The target was a bacterial CARD domain-containing protein, or possibly one domain of it, with this sequence: MASIRRLKKDINYLTDEIVQHGLLINLLYQDVEDKVKDILETALEDRKELMQRVCAKKQTKGVYKQIRKDLIEKVDSSFEKLAELTK

The starting binder was a nanobody (VHH) of 125 residues: QVQLVESGGGSVQAGGSLRLSCAASGNDFRPSIMGWFRQGPGKEREGVASISWLYGRAYYTDSVKGRFTISQDNAKNTIYLQMNSLKPEDTAMYFCAGLQLSDDGGKVKIDIAYWGRGTQVTVSS

Modelled complex:
């Protein structure tokens, strides 16, 4: 019960961090807008997919652990792509 | 229609400090990010600092890190730029701007939805 609420909160929080970081980069760096848009669209789609899995009716004990693992991998990938735009 | 008005610019000796303000007025001020740019004589416009409107998380370019501080007062729809240890290289027109993100069916649109007219900062030796 508490871990499901925390997982939903973490999905939204980390996605918001990606979005805000991407907008910062778009504001401060030239010629990155199309790449930033692609990264943010991926992050927003990832959030949608992860939230659908969290809210699915048929759940097993290990599914939330797998969702959290996938969240961290997707978030790390998005931040790595954003970091490449600042080089 | 939102209007951004910068203030606090002026002339100062090297090593001095200035505090810039950027106040928003009008309807529907809902930025995702606010920030400061600058454009020096004969130079391209460059980013200086930005702040997330919802969380207050700040980011800085390397040239100003440790010397400048961006902050916000959401109740007044205002951001600030505290500029310390000013150098002649900081001489520029300083602009504030706001970005707004929208999501329409999975497509992201990023708009510079708010833009100020600028305030001049001149740092003399």
């Amino acid at each position: 019960m508490a871990s499901i609420r925390r997982l939903k909160k973490d999905i939204n929080y980390l996605t918001d961090e990606i979005v805000q970081h991407g907008l910062l980069i778009n504001l401060l760096y030239q010629d990155v807008e199309d790449k930033v848009k692609d990264i943010l669209e991926t992050a927003l789609e990832d959030r949608k997919e992860l939230m659908q899995r969290v809210c699915a009716k048929k759940q097993t004990k290990g599914v939330y652990k797998q969702i959290r693992k996938d969240l961290i991998e997707k978030v790390d990938s998005s931040f790595e792509k954003l970091a490449e735009l600042t080089k | 229609q939102v209007q951004l008005v910068e203030s606090g610019g002026g002339s100062v000796q090297a090593g001095g400090s200035l505090r810039l303000s950027c106040a928003a007025s009008g309807n529907d001020f809902r930025p995702s990010i606010m920030g400061w740019f600058r454009q020096g004589p004969g130079k391209e416009r460059e980013g200086v600092a930005s702040i997330s409107w919802l969380y207050g998380r700040a980011y800085y370019t390397d040239s100003v890190k440790g010397r400048f501080t961006i902050s916000q007062d959401n109740a007044k729809n205002t951001i600030y730029l505290q500029m310390n240890s000013l150098k002649p290289e900081d001489t520029a027109m300083y602009f504030c701007a706001g970005l707004q993100l929208s999501d329409d069916g999975g497509k992201v649109k990023i708009d510079i939805a708010y833009w100020g007219r600028g305030t001049q900062v001149t740092v003399s030796s």

The site on the target was mostly helical. It offered the hydrophobic side chains V19, L23, L24, I25, L27, L28, V36, L40 and L44, interspersed with the polar or charged Q20, H21, N26, K37, E41 and T86, while Y29 and Q30 lay in a loop. Every structure described here was predicted, and every effect on binding was computed from those models rather than measured.

Residues are numbered sequentially along each chain, not by an antibody scheme. All mutations were in the binder's three variable loops, CDR1 to CDR3. Each variant was made from the current lead, the best design up to that point, and compared with it. The starting nanobody held that role first, although it could not be placed on the target with any confidence.

The first variant changed Q to R at position 100 in CDR3, where the glutamine had no contacts that could be trusted. Predicted binding was reduced. Arginine added length and a positive charge, but the complex remained too uncertain to show why that was unfavorable.

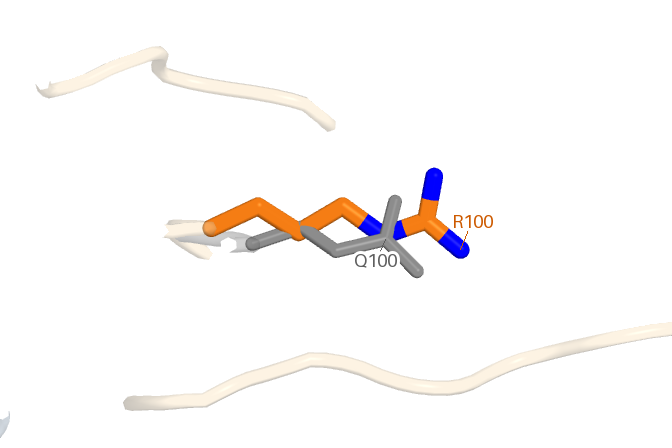
Q to R at position 100, with the old binder laid onto the new pose and no target residue near enough to draw; close-ups show the old side chain in gray, the new one in orange and target residues in blue. The close-ups each come from a single predicted structure, whose polar contacts are dashed; the text goes by what most predictions agree on, which may be fewer bonds.

In CDR2, Y to H at position 55 exchanged a tyrosine with no known partner for a smaller, more polar ring. This left predicted binding essentially unchanged, and the nanobody still had no settled position.

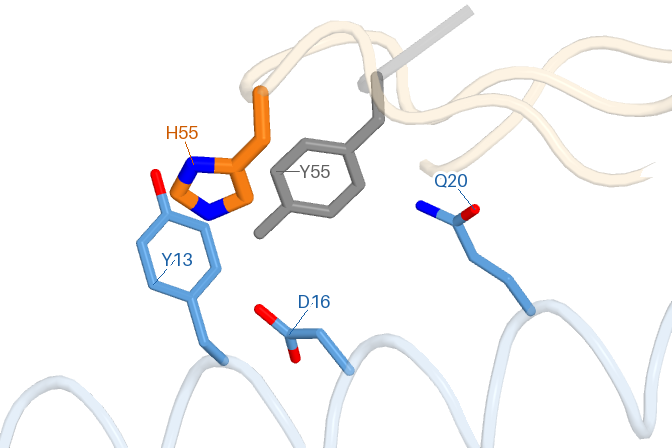
Y to H at position 55, shown with target Y13, D16 and Q20.

D to M at position 103 replaced a CDR3 aspartate, whose contacts were likewise undefined, with a flexible hydrophobic side chain. Predicted affinity stayed about level. Removing this negative charge was not enough to produce a well-defined complex.

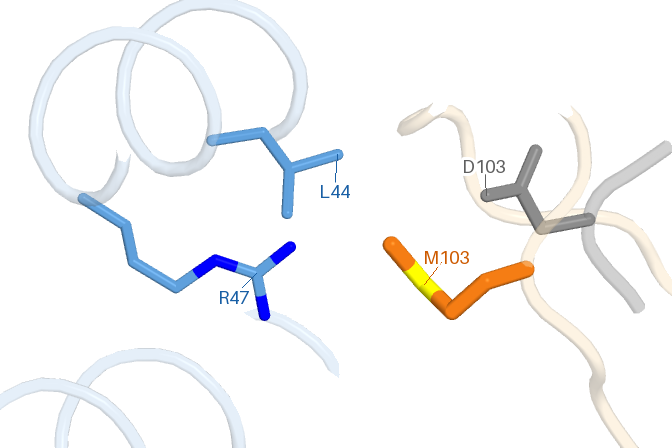
D to M at position 103, with target L44 and R47 and the old binder laid onto the new pose.

The next variant combined S to D at position 50 with S to H at position 52. Neither CDR2 serine had an assignable contact. Predicted binding was weaker. Both side chains had grown and one had gained a charge, but with no dependable structure, the effect could not be traced to either.

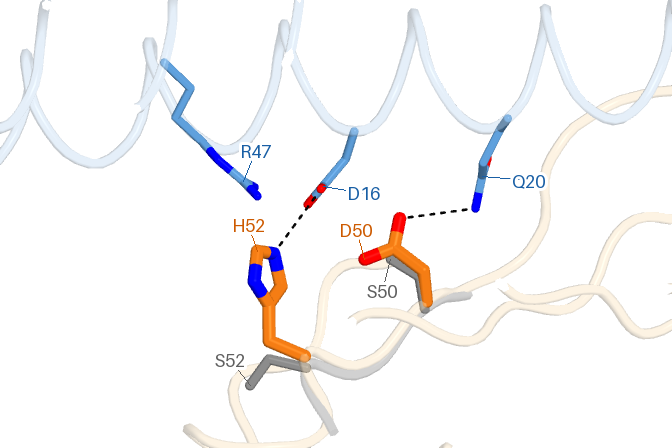
S to D at position 50 and S to H at position 52, with target D16, Q20 and R47 and the old binder laid onto the new pose.

In CDR1, I to F at position 33 put an aromatic ring in place of a branched side chain whose partners were unknown. The mutation was expected to hurt binding. Extra bulk may have been unwelcome here, though the placement was still too doubtful to reveal any clash.

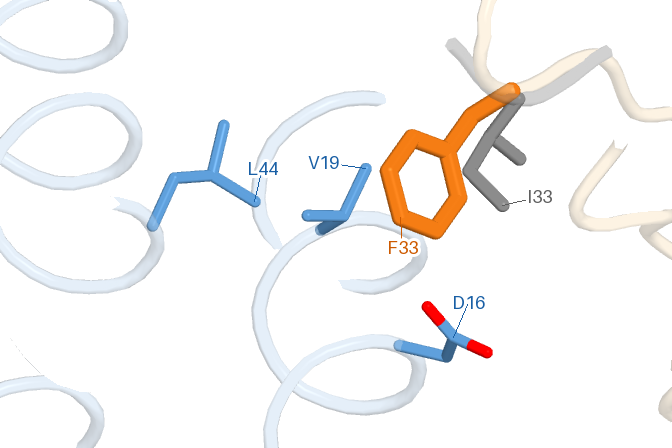
I to F at position 33, with target D16, V19 and L44 and the old binder laid onto the new pose.

G to S at position 106 altered a CDR3 glycine with no established contact. There was little change in predicted binding. Serine allows the backbone less freedom than glycine, but any such restraint failed to settle the binder on the target.

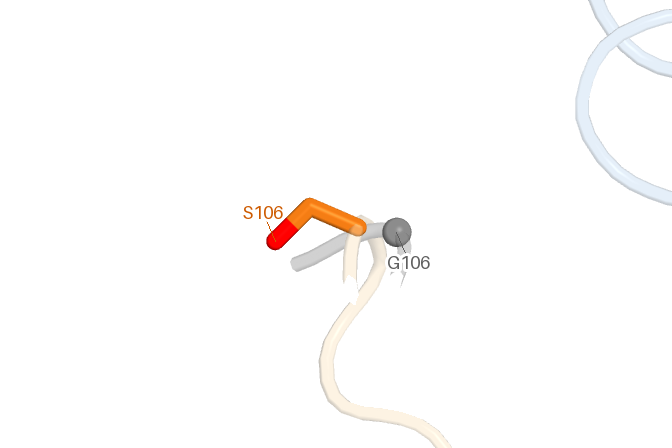
G to S at position 106, with no target residue near enough to draw.

S to Y at position 52 in CDR2 was then paired with K to R at position 107 in CDR3, again with no reliable contacts for the old residues. Predicted affinity fell. The uncertain model offered no explanation, and the starting sequence remained the current lead.

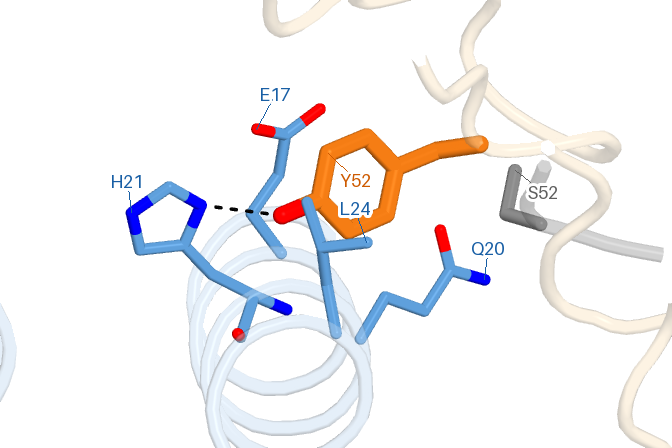
S to Y at position 52, shown with target E17, Q20, H21 and L24.

Another variant joined I to V at position 33 in CDR1 with R to S at position 57 in CDR2, shortening two side chains whose contacts were undefined. Predicted binding was greatly improved, and the nanobody now took up a credible position. Binder V33 rested against target L23, L24 and L27, while binder S57 just grazed target L24.

Residues three or four apart share a face of a helix, so these target leucines formed a continuous hydrophobic patch. Valine may have fitted it more easily than the larger isoleucine or phenylalanine, and removing the long, charged arginine may have let CDR2 approach. Neither mutation was tested alone, so the credit belonged to the pair. Both were carried forward in the current lead.

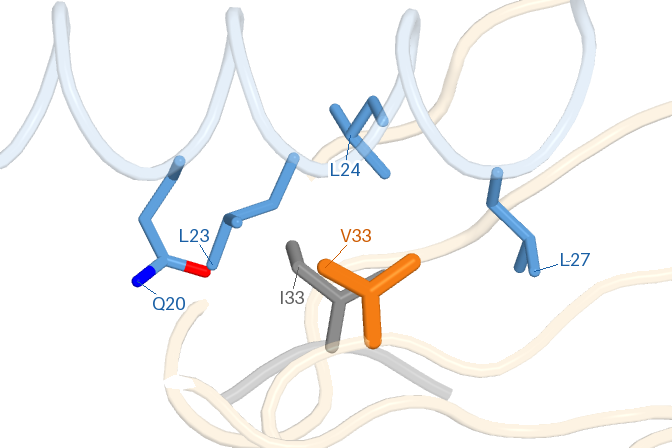
I to V at position 33, shown with target Q20, L23, L24 and L27.

A to T at position 58 changed a CDR2 alanine that made only glancing contact with target L24. Predicted affinity rose, and the mutation was kept. The threonine touched target L24 just as lightly, and a hydrogen bond from binder Y55 to target D16 disappeared, so the contacts did not explain the gain. Threonine's preference for an extended backbone might have helped to shape this part of the binder.

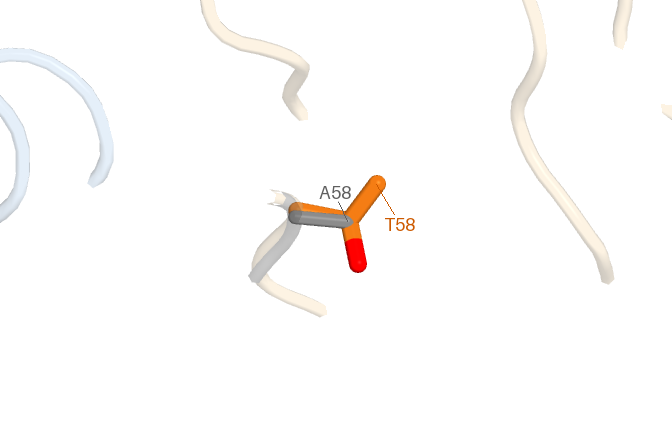
A to T at position 58, with no target residue near enough to draw.

In CDR3, L to Y at position 101 replaced a leucine that lay against target L23. Predicted binding was stronger. The tyrosine kept that contact and also reached target V19, one helical turn away. Other parts of the loop engaged too: binder D103 met target L44, binder V108 met target K37, and binder I112 met target L27. The longer, flat side chain probably covered more of the hydrophobic surface and helped seat the loop as a whole. Y101 joined V33, S57 and T58 in the current lead.

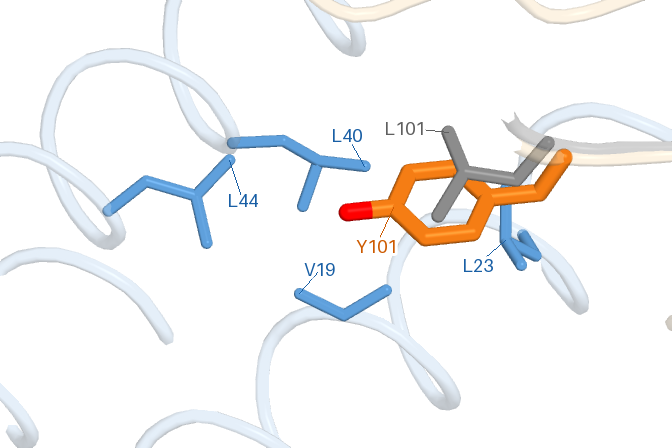
L to Y at position 101, shown with target V19, L23, L40 and L44.

One residue along, S to W at position 102 enlarged a serine that had no consistent contact with the target. Predicted binding was about the same. The tryptophan found no lasting partner either, although binder I110 gained a contact with target K37. A large hydrophobic ring presumably had little to offer without a surface to cover, and it was not kept.

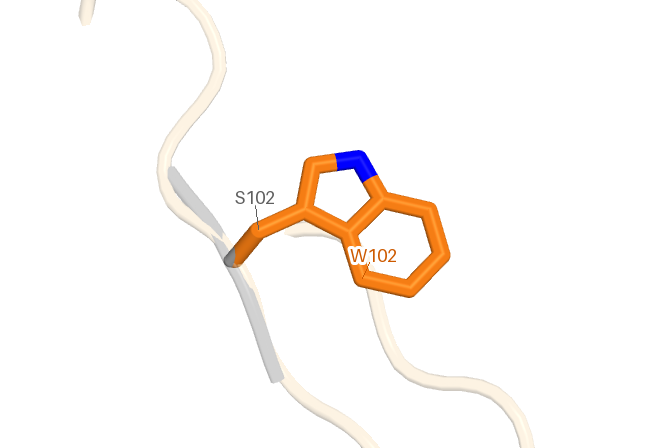
S to W at position 102, with no target residue near enough to draw.

S to Y at position 52 was next made by itself in the current lead, where this CDR2 serine formed a hydrogen bond with target Q20. Predicted affinity fell sharply. The tyrosine leaned on target Q20 without that bond, and binder I110 picked up target K37. Meanwhile, binder S50 lost both its packing against target L24 and its hydrogen bond to that residue's backbone, and binder Y59 lost touch with target I25. The cost probably lay in this wider loosening of CDR2, more than in the exchange at target Q20 alone.

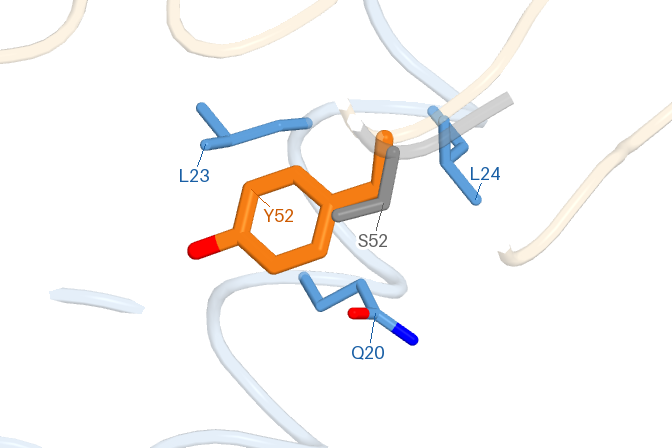
S to Y at position 52, shown with target Q20, L23 and L24.

Q to R at position 100 was also revisited, now in a complex where the CDR3 glutamine could be seen to make no persistent contact. This time predicted binding was essentially unchanged. The arginine did not engage the target either, which suggested that this side chain contributed little to the interface. The current lead kept its glutamine.

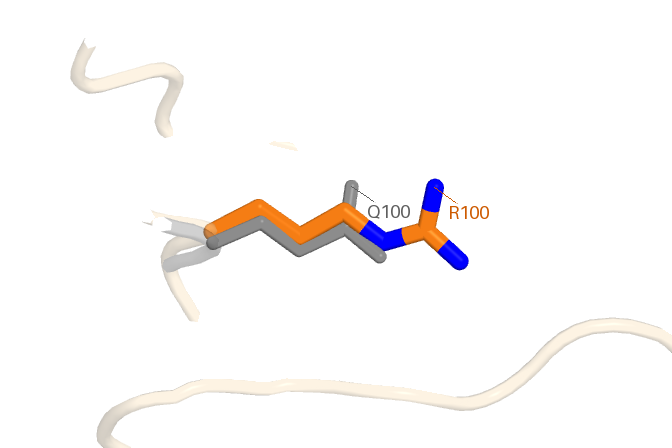
Q to R at position 100, with no target residue near enough to draw.

A further variant combined S to Y at position 52 with A to V at position 113. The serine had been hydrogen-bonded to target Q20, while the CDR3 alanine had no regular partner. Predicted affinity held roughly steady, and neither mutation was adopted. Binder Y52 again traded the hydrogen bond for packing against target Q20, and V113 made no lasting contact. Here, however, the neighboring CDR2 contacts survived, and new hydrogen bonds linked binder S57 to target Q20 and binder Y59 to target Y29.

Tyrosine could therefore be accommodated at position 52, apparently when the rest of CDR2 stayed seated. The contacts did not reveal how a valine at position 113 could make that difference.

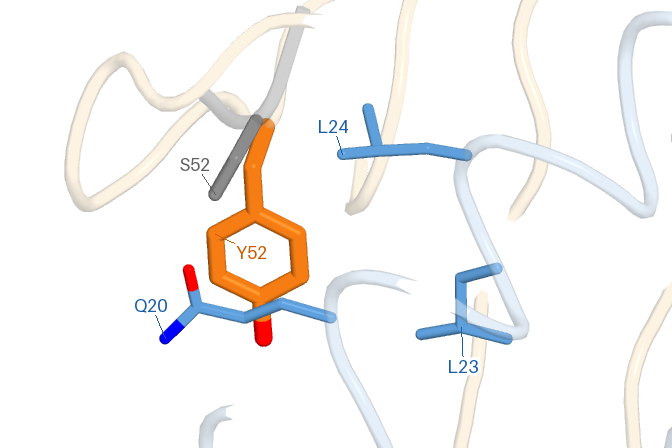
S to Y at position 52 in the paired variant, shown with target Q20, L23 and L24.

Within CDR3, Y to I at position 101 came together with I to M at position 110. The tyrosine had covered target V19 and L23, and the isoleucine had touched target L23 and N26. Together, the mutations were expected to hurt binding. Binder M110 retained the old partners and extended to target E33, V36 and K37, but binder I101 reached only target L23, and binder D103 came away from target L44.

The lost contacts were among those that had arrived with Y101, which made removal of the ring a plausible cause. The flexible methionine could also have carried a cost, and the two effects were not separated. Its wider reach did not make a better design, and the current lead stood.

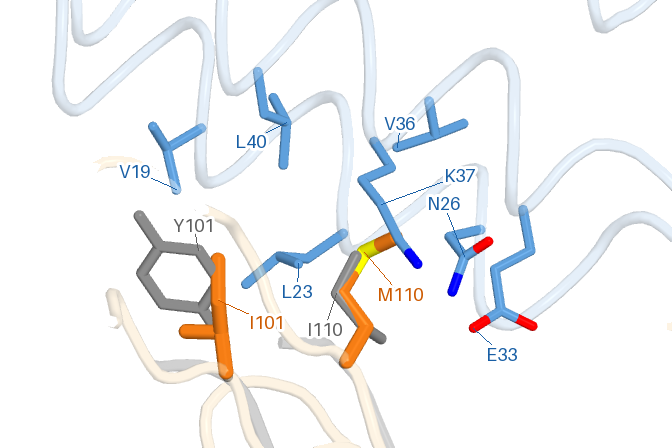
Y to I at position 101 and I to M at position 110, shown with target V19, L23, N26, E33, V36, K37 and L40.

G to D at position 105 placed a negative charge on a CDR3 residue that had no stable contact with the target. Predicted binding hardly moved, so the glycine stayed. The aspartate only brushed target K48. Opposite charges attract, but a loose pairing in competition with water often yields little, as may have happened here.

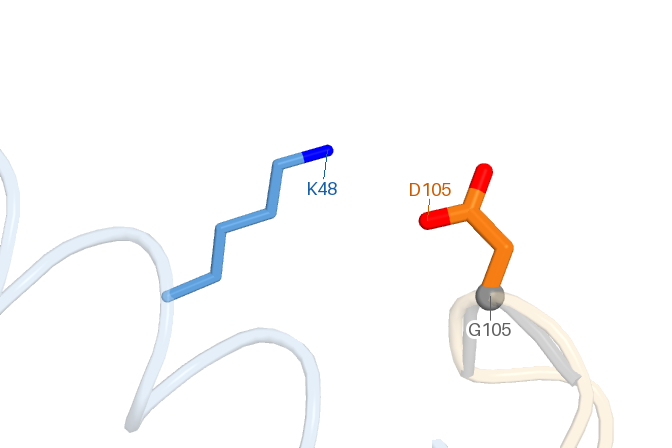
G to D at position 105, shown with target K48.

S to N at position 57 in CDR2 was combined with K to H at position 107 in CDR3. The serine had lightly touched target L24, and the lysine had skimmed target E41. The pair was expected neither to help nor to hurt appreciably, and was not carried forward. Binder N57 formed a hydrogen bond with target E17, binder H107 remained in slight contact with target E41, and binder I110 reached target K37. The new hydrogen bond may have done little more than replace bonds to water.

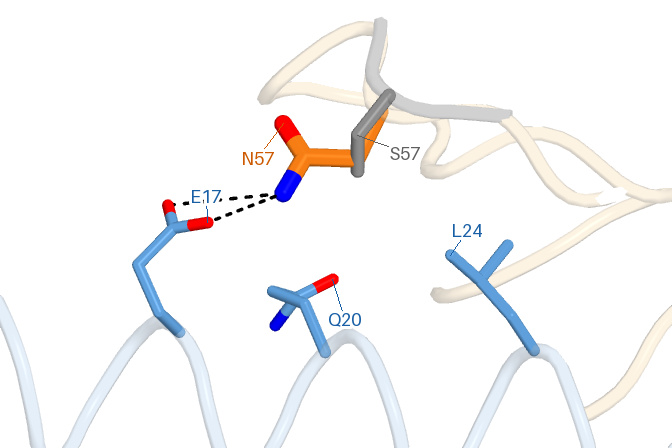
S to N at position 57, shown with target E17, Q20 and L24.

In CDR2, Y to W at position 55 was paired with Y to W at position 59. Binder Y55 had no consistent contact in the current lead, whereas Y59 lay across target H21, L24, I25, L28 and Y29. Predicted binding was much weaker. Binder W59 retained only target L24, binder W55 settled against target N12 and D16, and the nanobody shifted.

Binder V33 left target L24 and L27 and met target Q20, while binder S50 and S52 formed hydrogen bonds with target Q20 and D16, respectively. The backbone hydrogen bond between binder G47 and target L28 was lost. The larger ring at position 59 may have fitted poorly, or the one at position 55 may have drawn the binder along the helix. Either way, the new contacts apparently did not repay the lost hold on the leucine patch.

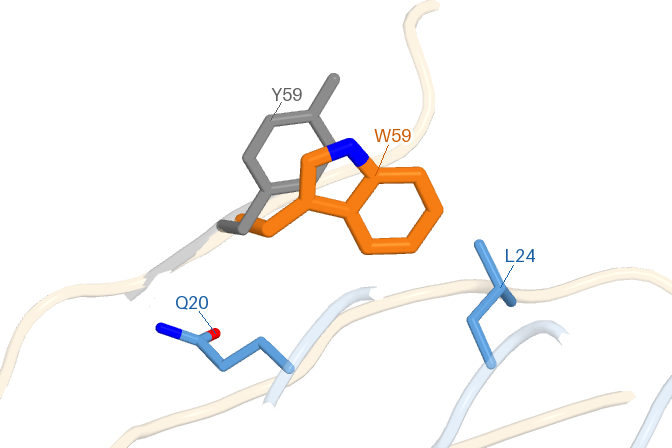
Y to W at position 59, with target Q20 and L24 and the old binder laid onto the new pose.

The best design overall carried I to V at position 33, R to S at position 57, A to T at position 58 and L to Y at position 101. Its predicted binding was far stronger than that of the starting nanobody, and its interface was modelled with confidence.

Its sequence was: QVQLVESGGGSVQAGGSLRLSCAASGNDFRPSVMGWFRQGPGKEREGVASISWLYGSTYYTDSVKGRFTISQDNAKNTIYLQMNSLKPEDTAMYFCAGLQYSDDGGKVKIDIAYWGRGTQVTVSS

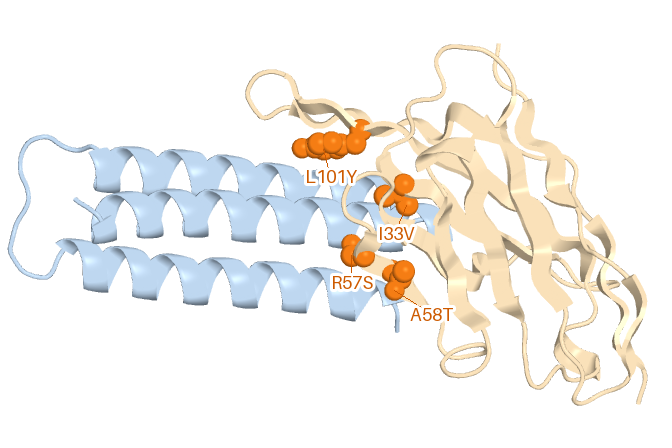
The whole final complex, with the target in pale blue, the binder in pale orange and the side chains that differ from the start as orange spheres.

Above all, the predictions favored a binder that covered target L23, L24, L27 and L28 with well-fitting hydrophobic side chains. Binder V33, L99, I110, I112 and the framework residue F37 gathered around this patch. Tyrosines extended the coverage, with binder Y59 spanning from target H21 to Y29 and binder Y101 bridging target V19 and L23. Farther along CDR3, binder D103 lay against target L44, and binder V108 against target K37, L40 and E41, with a backbone hydrogen bond to the last of these.

Other hydrogen bonds bordered this core. Binder S50 bonded to the backbone of target L24, and binder S52 to target Q20. In the framework, the backbones of binder R45 and G47 bonded to target Q30 and L28, respectively, while binder T61 rested on target Y29.

For a new design, the predictions favored a compact hydrophobic residue at position 33 together with a small polar one at 57, threonine at 58, tyrosines at 59 and 101, and serines as the safest choice at 50 and 52. They gave no reason to add bulk or charge at positions 100, 102 or 105, which made little or no contact. They weighed most heavily against larger CDR2 side chains when these loosened the binder's hold on the target's leucine-rich helix, even where new contacts formed elsewhere.